# A minibinder against a calcineurin-like phosphoesterase

The target is a calcineurin-like phosphoesterase domain-containing protein from Actinomycetes, possibly just one domain of it. Its site combines β-strands, a helical face and the neighbouring loops.

Target sequence: MRFLHTADWQLGMTRHFLAGDAQPRYSAARRDAVAGLKALAADVGAEFVVVAGDVFEHNQLAPQVISQSLEAMRAIGIPVYLLPGNHDPLDASSVYTSALFKAERPDNVVVLDRPGAHEVRPGLQIVAAPWRSKAPTTDLVAEVLATLSAADDTRVLVAHGGVDVLDPDRDKPSLIRLAELDRALADGQIHYVALGDKHSLTNVGASGRCGTPAPRK

Starting binder, 67 residues: MKVMVRPLNRPDKDTPGFVTVTEDNELIYRDLKGKILKSKKLTDEEVEKFLKEHPFAALPPLFGVEI

Computed backbone of the complex, before any changes:
């Protein structure tokens, strides 16, 4: 089974220090790259795409930005699973529940809008830990893992956030606990972790289980 | 169960791994584990030219996963 793992597109991002036409050109380059995932997915034989949080820069985007973003995702042509992150949480102002998004959401775009298992196809699940506010008070990943029953399905956990061992304030409820991910992988509860994190680009798809010759134990 | 993960951003021939271009016009080279190997500040014109040849550098790291 093959898929594309990406995150942190932050569609609609603007930079106040960009001069002249640089902002429109940069925004177009991101949308073109998103649409270009069609050809890349065909080349590698990917069945779907997961976007592990912060798909949009924020929940107050102009209608044209939302429409252009959804058109770029439609062009991918295979299923695209979007996880709400800390920039675009499922709160009262959510882009994902707006009238425009609902009216224009392409058939191939799926929002992971509830925590827990989502069926991709028989034998394959996405386990989602979506952000529902900018300040979660609980460990979203631990809560979702605790709800999983034993199954023979292949499970891809899709989550967003900083990793606890990398943050000086390790007690933050929003942090993802590396030891809990390692436990869930070792127990066979999940088989891959698709992480996104705007504060760290370290190794989100390589949670210590990707193709290394031997475990260091 | 065997899991294989590879970056799909096109690497520089001298840098094993993948490349990204930030909104701050920084070209960042990373190894396969995402460790920053080097970075280079680009002009707007250099970014436009680079992204025309390497469009996926406009996205954060993009992985192909096989399970």
């Amino acid at each position: 089974m093959r898929f594309l793992h990406t995150a942190d597109w932050q569609l609609g991002m603007t930079r106040h220090f960009l001069a002249g036409d640089a902002q429109p050109r940069y925004s177009a380059a991101r949308r073109d790259a998103v649409a270009g995932l069609k050809a890349l997915a065909a080349d590698v034989g990917a069945e779907f795409v997961v976007v592990a949080g912060d798909v949009f820069e924020h929940n107050q985007l102009a209608p044209q930005v939302i429409s252009q973003s959804l058109e770029a995702m439609r062009a991918i042509g295979i299923p695209v699973y979007l996880l709400p992150g800390n920039h675009d949480p499922l709160d009262a102002s959510s882009v994902y529940t707006s009238a425009l998004f609902k009216a224009e959401r392409p058939d191939n775009v799926v929002v992971l809008d509830r925590p827990g298992a989502h069926e991709v196809r028989p034998g394959l699940q996405i386990v989602a830990a979506p952000w529902r506010s900018k300040a979660p008070t609980t460990d979203l990943v631990a809560e979702v893992l605790a709800t999983l029953s034993a199954a023979d399905d292949t499970r891809v956990l899709v989550a967003h956030g900083g990793v606890d061992v990398l943050d000086p304030d390790r007690d933050k409820p929003s942090l993802i606990r590396l030891a809990e991910l390692d436990r869930a992988l070792a127990d066979g509860q999940i088989h891959y972790v698709a992480l996104g994190d705007k504060h760290s680009l370290t190794n989100v798809g390589a949670s210590g289980r990707c193709g290394t010759p031997a475990p260091r134990k | 169960m065997k899991v294989m993960v590879r970056p799909l951003n096109r690497p520089d021939k001298d840098t094993p791994g993948f490349v990204t271009v930030t909104e701050d016009n920084e070209l960042i080279y990373r190894d396969l584990k995402g460790k920053i190997l080097k970075s280079k500040k680009l002009t707007d014109e250099e970014v436009e030219k680079f992204l025309k040849e390497h469009p996926f550098a406009a996205l954060p790291p993009l992985f192909g996963v096989e399970i």

All structures and effects on binding here come from computation, not experiment. Each mutant is made from the baseline, the best design so far, and its changes are kept only if it ranks higher. Residues belong to the binder unless marked as the target's.

## Around target Y192 and R25

V3S shrinks a loop valine that rests on target Y192 and shares a backbone hydrogen bond with target G211. The ranking hardly moves. Serine only grazes the tyrosine and the bond disappears, so both contacts look dispensable.

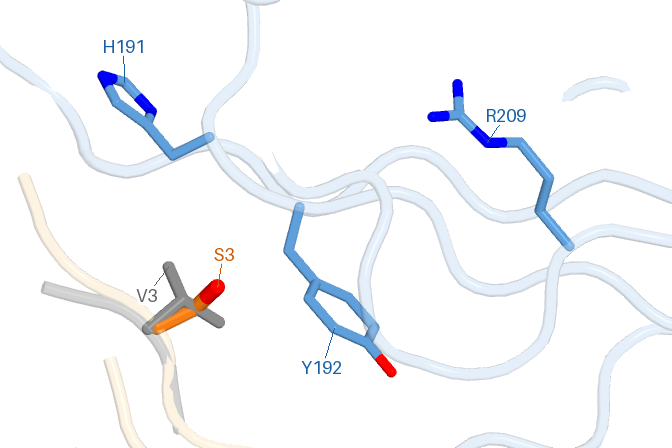
V3S, with the old side chain gray, the new one orange, and target H191, Y192 and R209 blue. Each close-up shows one of several predicted models, with close polar atoms joined by dashes; the text goes by what most predictions agree on, which may be fewer bonds.

E48Y replaces a helix glutamate salt-bridged to target R25. Predicted binding is about the same. Tyrosine lies against the arginine, while D44 gains a salt bridge to target R15, which may compensate.

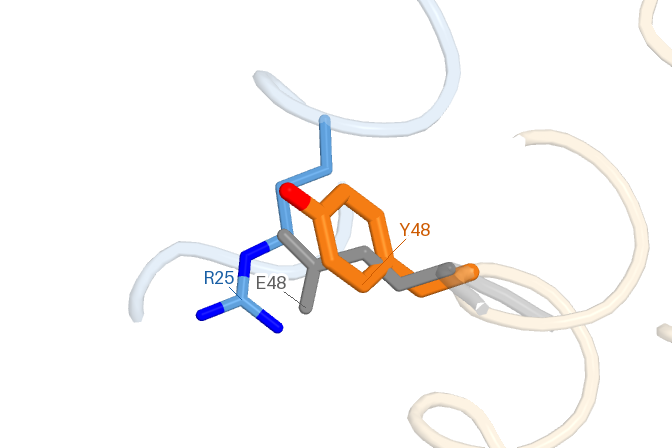
E48Y beside target R25.

V65Q alters the C-terminal strand, where valine pairs backbones with target F3 and packs against target F3 and Y192. The modelled interaction gets much weaker. Glutamine keeps these contacts and even hydrogen-bonds to the tyrosine, but V5 loses that ring and I67 loses target T154. A longer, polar side chain probably fits poorly between the aromatics.

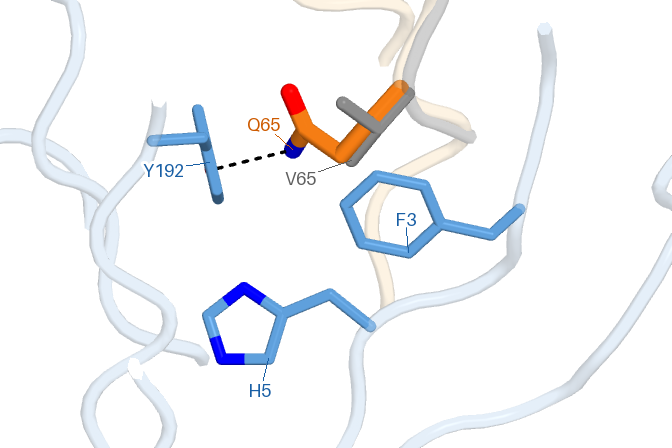
V65Q with target F3, H5 and Y192.

V3I enlarges the valine that meets target Y192 and G211. It ranks level with the baseline. Isoleucine keeps the tyrosine contact without the backbone bond, again suggesting a tolerant position.

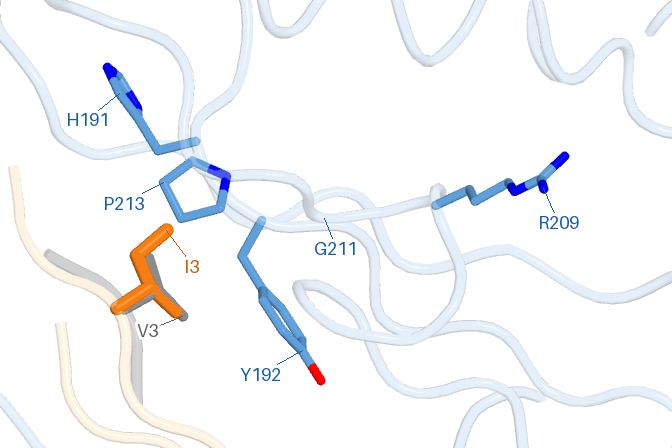
V3I near target H191, Y192 and G211.

## The loop across the target's helical face

K33Q+P55W+L59V changes a lysine backbone-bonded to target N203, a proline grazing target A33, and a leucine packed against target W9 and A33. The mutant ranks far lower. It cannot be placed reliably on the target, and no single change can take the blame.

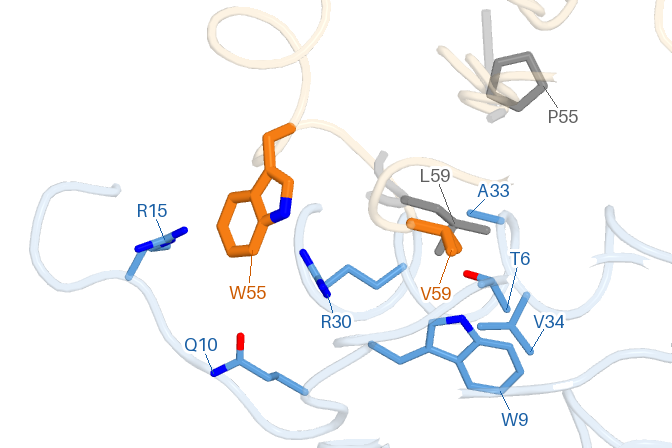
L59V and P55W with target W9, R30 and A33.

L59K alone puts a charge where leucine meets target W9 and A33. This is predicted to impair binding severely. Again no dependable pose emerges, plausibly because burying lysine against a nonpolar patch is costly.

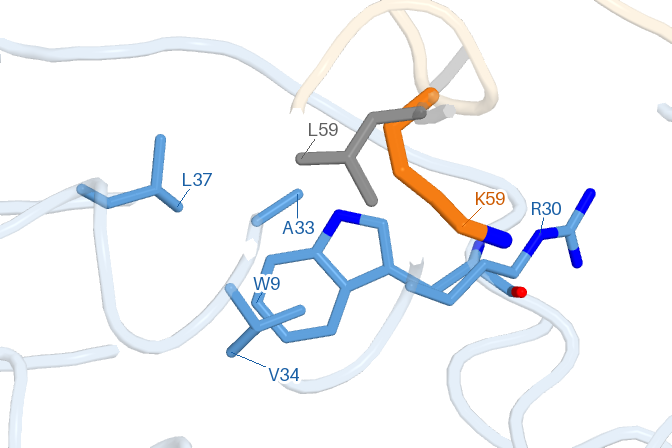
L59K laid onto the earlier pose, with target W9, A33 and L37.

P61M+L62K+F63I spans the turn from loop into strand. P61 touches target L201, L62 touches target T6, L37 and L40, and F63 contacts target H5 and V204. The result is far inferior by the score. M61 gains packing on target H5, T6 and A7, but I63 keeps only its backbone bond to target H5. K62 brings a charge against the two target leucines, a likely but unisolated cost.

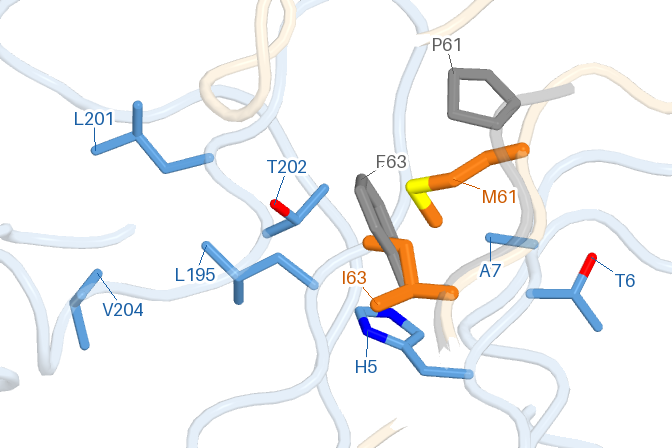
F63I and P61M with target H5, T6 and A7.

P55V replaces the proline that just brushes target A33. It is predicted to diminish binding sharply, and the binder's placement becomes uncertain. So faint a contact cannot explain this; proline's rigidity may shape the loop.

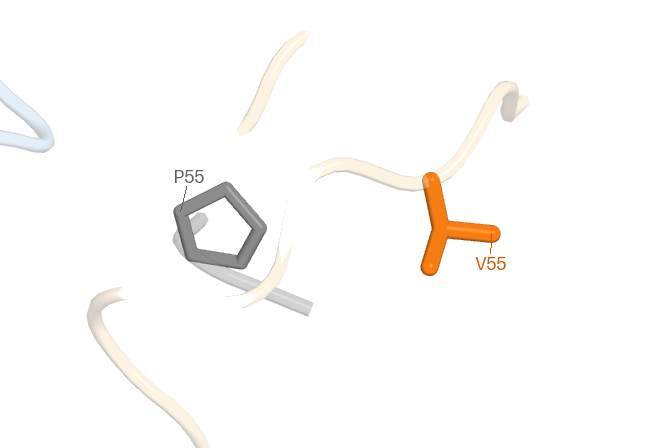
P55V laid onto the earlier pose, with no target residue near enough to draw.

## The binder's helix and first strand

L51K changes a helix leucine in marginal contact with target A29. The mutant ranks lower. Lysine finds no steady partner, the binder shifts, and E23 loses its packing on target M13, R15 and Y26. The leucine may help position the binder.

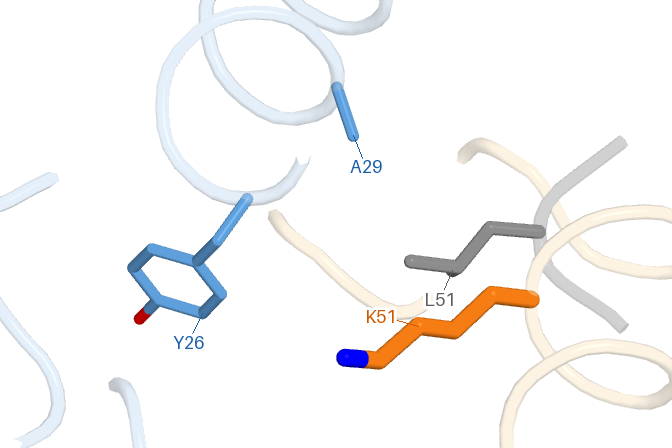
L51K near target Y26 and A29.

V5A trims a first-strand valine lying against target Y192. The modelled interaction is essentially unchanged. Alanine still reaches the ring, so the extra bulk seems unnecessary.

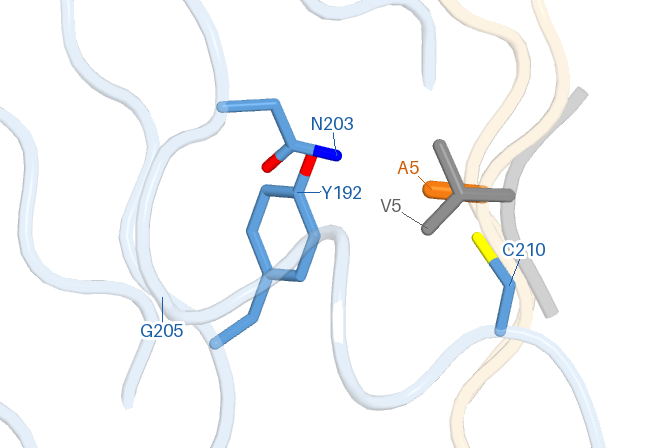
V5A with target Y192 and N203.

L51G+P60I+V65A alters the leucine near target A29, a proline on target D8, and the valine against target F3 and Y192. Predicted binding falls steeply. In a different pose, G51 has no stable contact, I60 meets target W9, A33 and L37, and A65 keeps its partners. A loosened helix, a reshaped loop or thinner packing could each contribute.

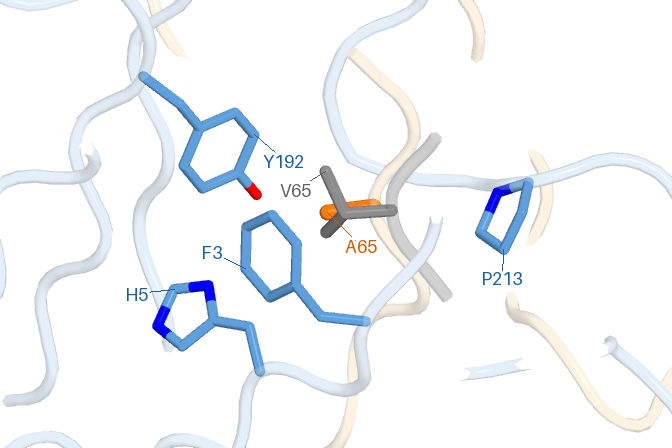
V65A with target F3 and Y192.

V5E puts an acid in place of the valine touching target Y192. It is predicted to improve binding and becomes the baseline. Glutamate hydrogen-bonds to the tyrosine, a polar interaction that neither valine nor alanine offers and the likely source of the gain.

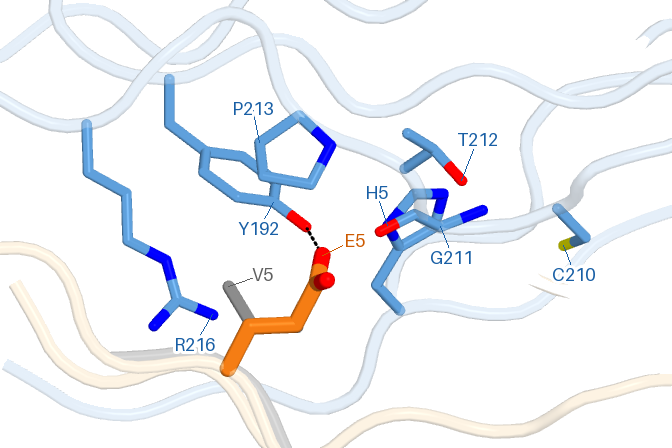
V5E with target H5, Y192 and R216.

## The flanking loops and paired strand

On this baseline comes E23K+L51F+L62M. E23 lies against target M13, R15 and Y26, with backbone hydrogen bonds to the latter two; L51 skims target A29; L62 contacts target T6, L37 and L40. The modelled interaction gets weaker. The binder shifts, with K23 moving to target F17, F51 meeting target Y26 and A29, and M62 losing target L40. E5 also loses its bond to target Y192, so the new packing apparently fails to repay what is displaced.

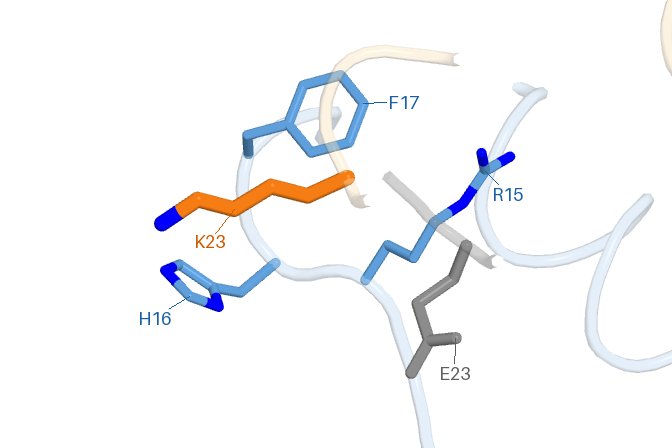
E23K with target R15, H16 and F17, the old binder laid onto the new pose.

E5Y+F63I+E66R replaces the glutamate bonded to target Y192, the phenylalanine now holding target H5 only through its backbone, and a glutamate salt-bridged to target R2. It ranks far lower. Y5 loses the hydrogen bond, I63 stays paired with target H5, and R66 sets a positive charge beside target R2. The lost bond and the repulsion are plausible causes, though neither is isolated.

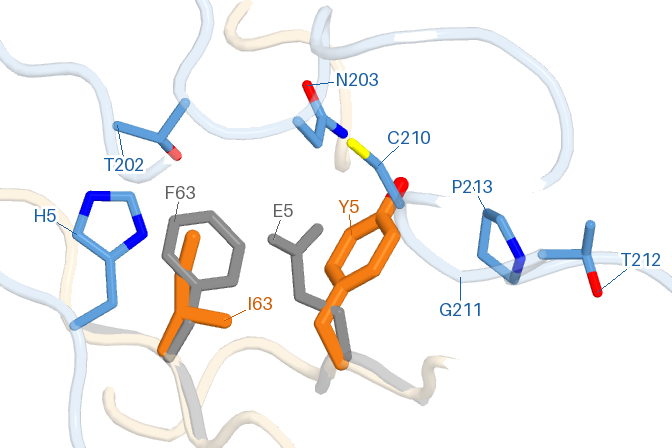
F63I and E5Y with target H5, N203 and T212.

T22W+D44M+P61V changes residues in glancing contact with, respectively, target Y26, target A22, and target H5 and T6. It is about equal by the score and is not kept. W22 packs against target M13, Y26 and R30, M44 against target A22 and Y26, and V61 against target T6 and A7, with a backbone bond to that threonine. However, the pose shifts and E23 loses packing on target M13 and R15, perhaps cancelling these gains.

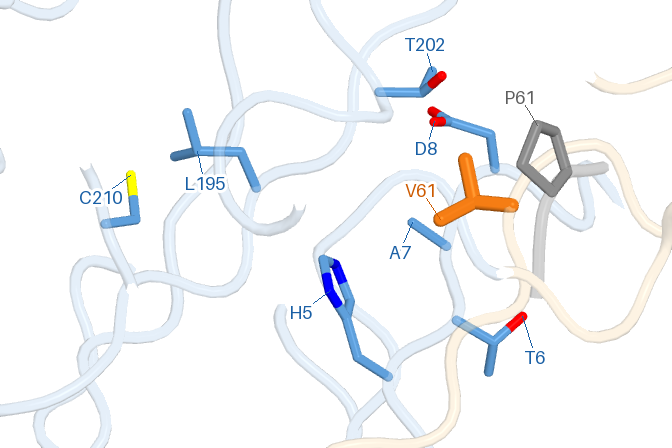
P61V with target H5, T6 and A7.

K33S+P61M+F63L changes a lysine now without a steady partner, the proline skimming target H5 and T6, and the phenylalanine paired with target H5. It is predicted to boost binding, and all three changes are kept. S33 only brushes the target loop from S200 to N203. M61 settles against target H5, T6, A7 and T202, with a backbone bond to target T6, while L63 both pairs with and packs against target H5. Flexible methionine seems to suit this surface, but it cannot take sole credit: it also appears in the much lower-ranked P61M+L62K+F63I.

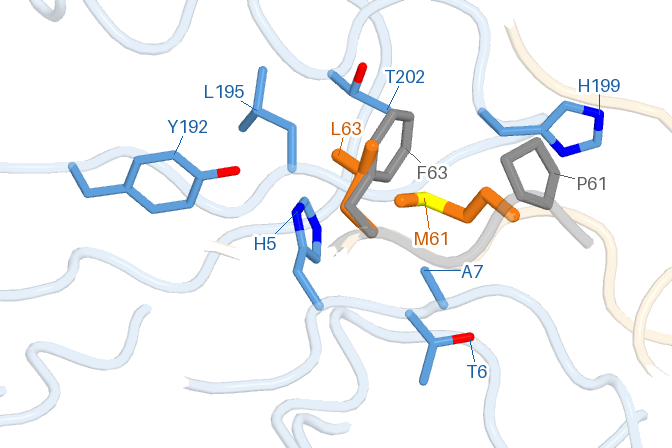
P61M and F63L with target H5, T6, A7 and T202.

## The whole interface

The best design carries V5E+K33S+P61M+F63L. It ranks far higher than the start, and its interface is confidently predicted.

Final binder: MKVMERPLNRPDKDTPGFVTVTEDNELIYRDLSGKILKSKKLTDEEVEKFLKEHPFAALPMLLGVEI

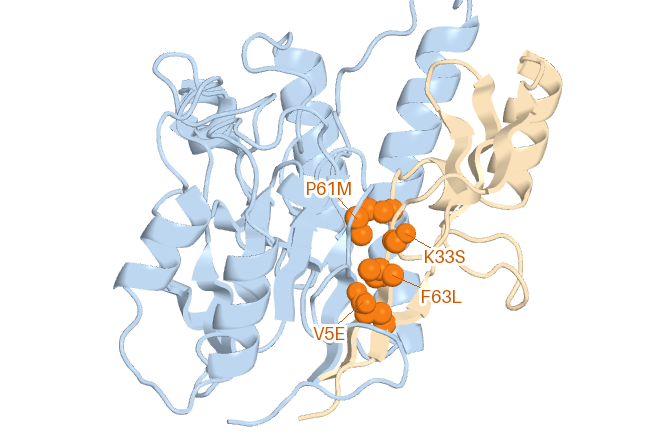
The final complex, with the target pale blue, the binder pale orange and the changed side chains as orange spheres.

The predictions favor a binder strand whose residues 63, 65 and 67 pair backbones with target H5, F3 and M1. Nonpolar side chains suit these positions, particularly valine at 65, while an acid at 66 complements target R2. Before that strand, hydrophobic F56, L59 and L62 cover the target helix from A33 to L40, probably supported by P55 and L51. Methionine at 61 is favored in company with L63 and S33.

At the edges, the predictions favor glutamate at 5, which in the final model hydrogen-bonds to target Y192 and N203, and E23 seated against target M13, R15 and Y26. Positions 3 and 48 tolerate the changes tried. The models argue against lysine at 51 or 59, glutamine at 65 and valine at 55, and less directly against positive charge at 23, 62 or 66. Added contacts appear to help little when they pull the binder away from those it already has.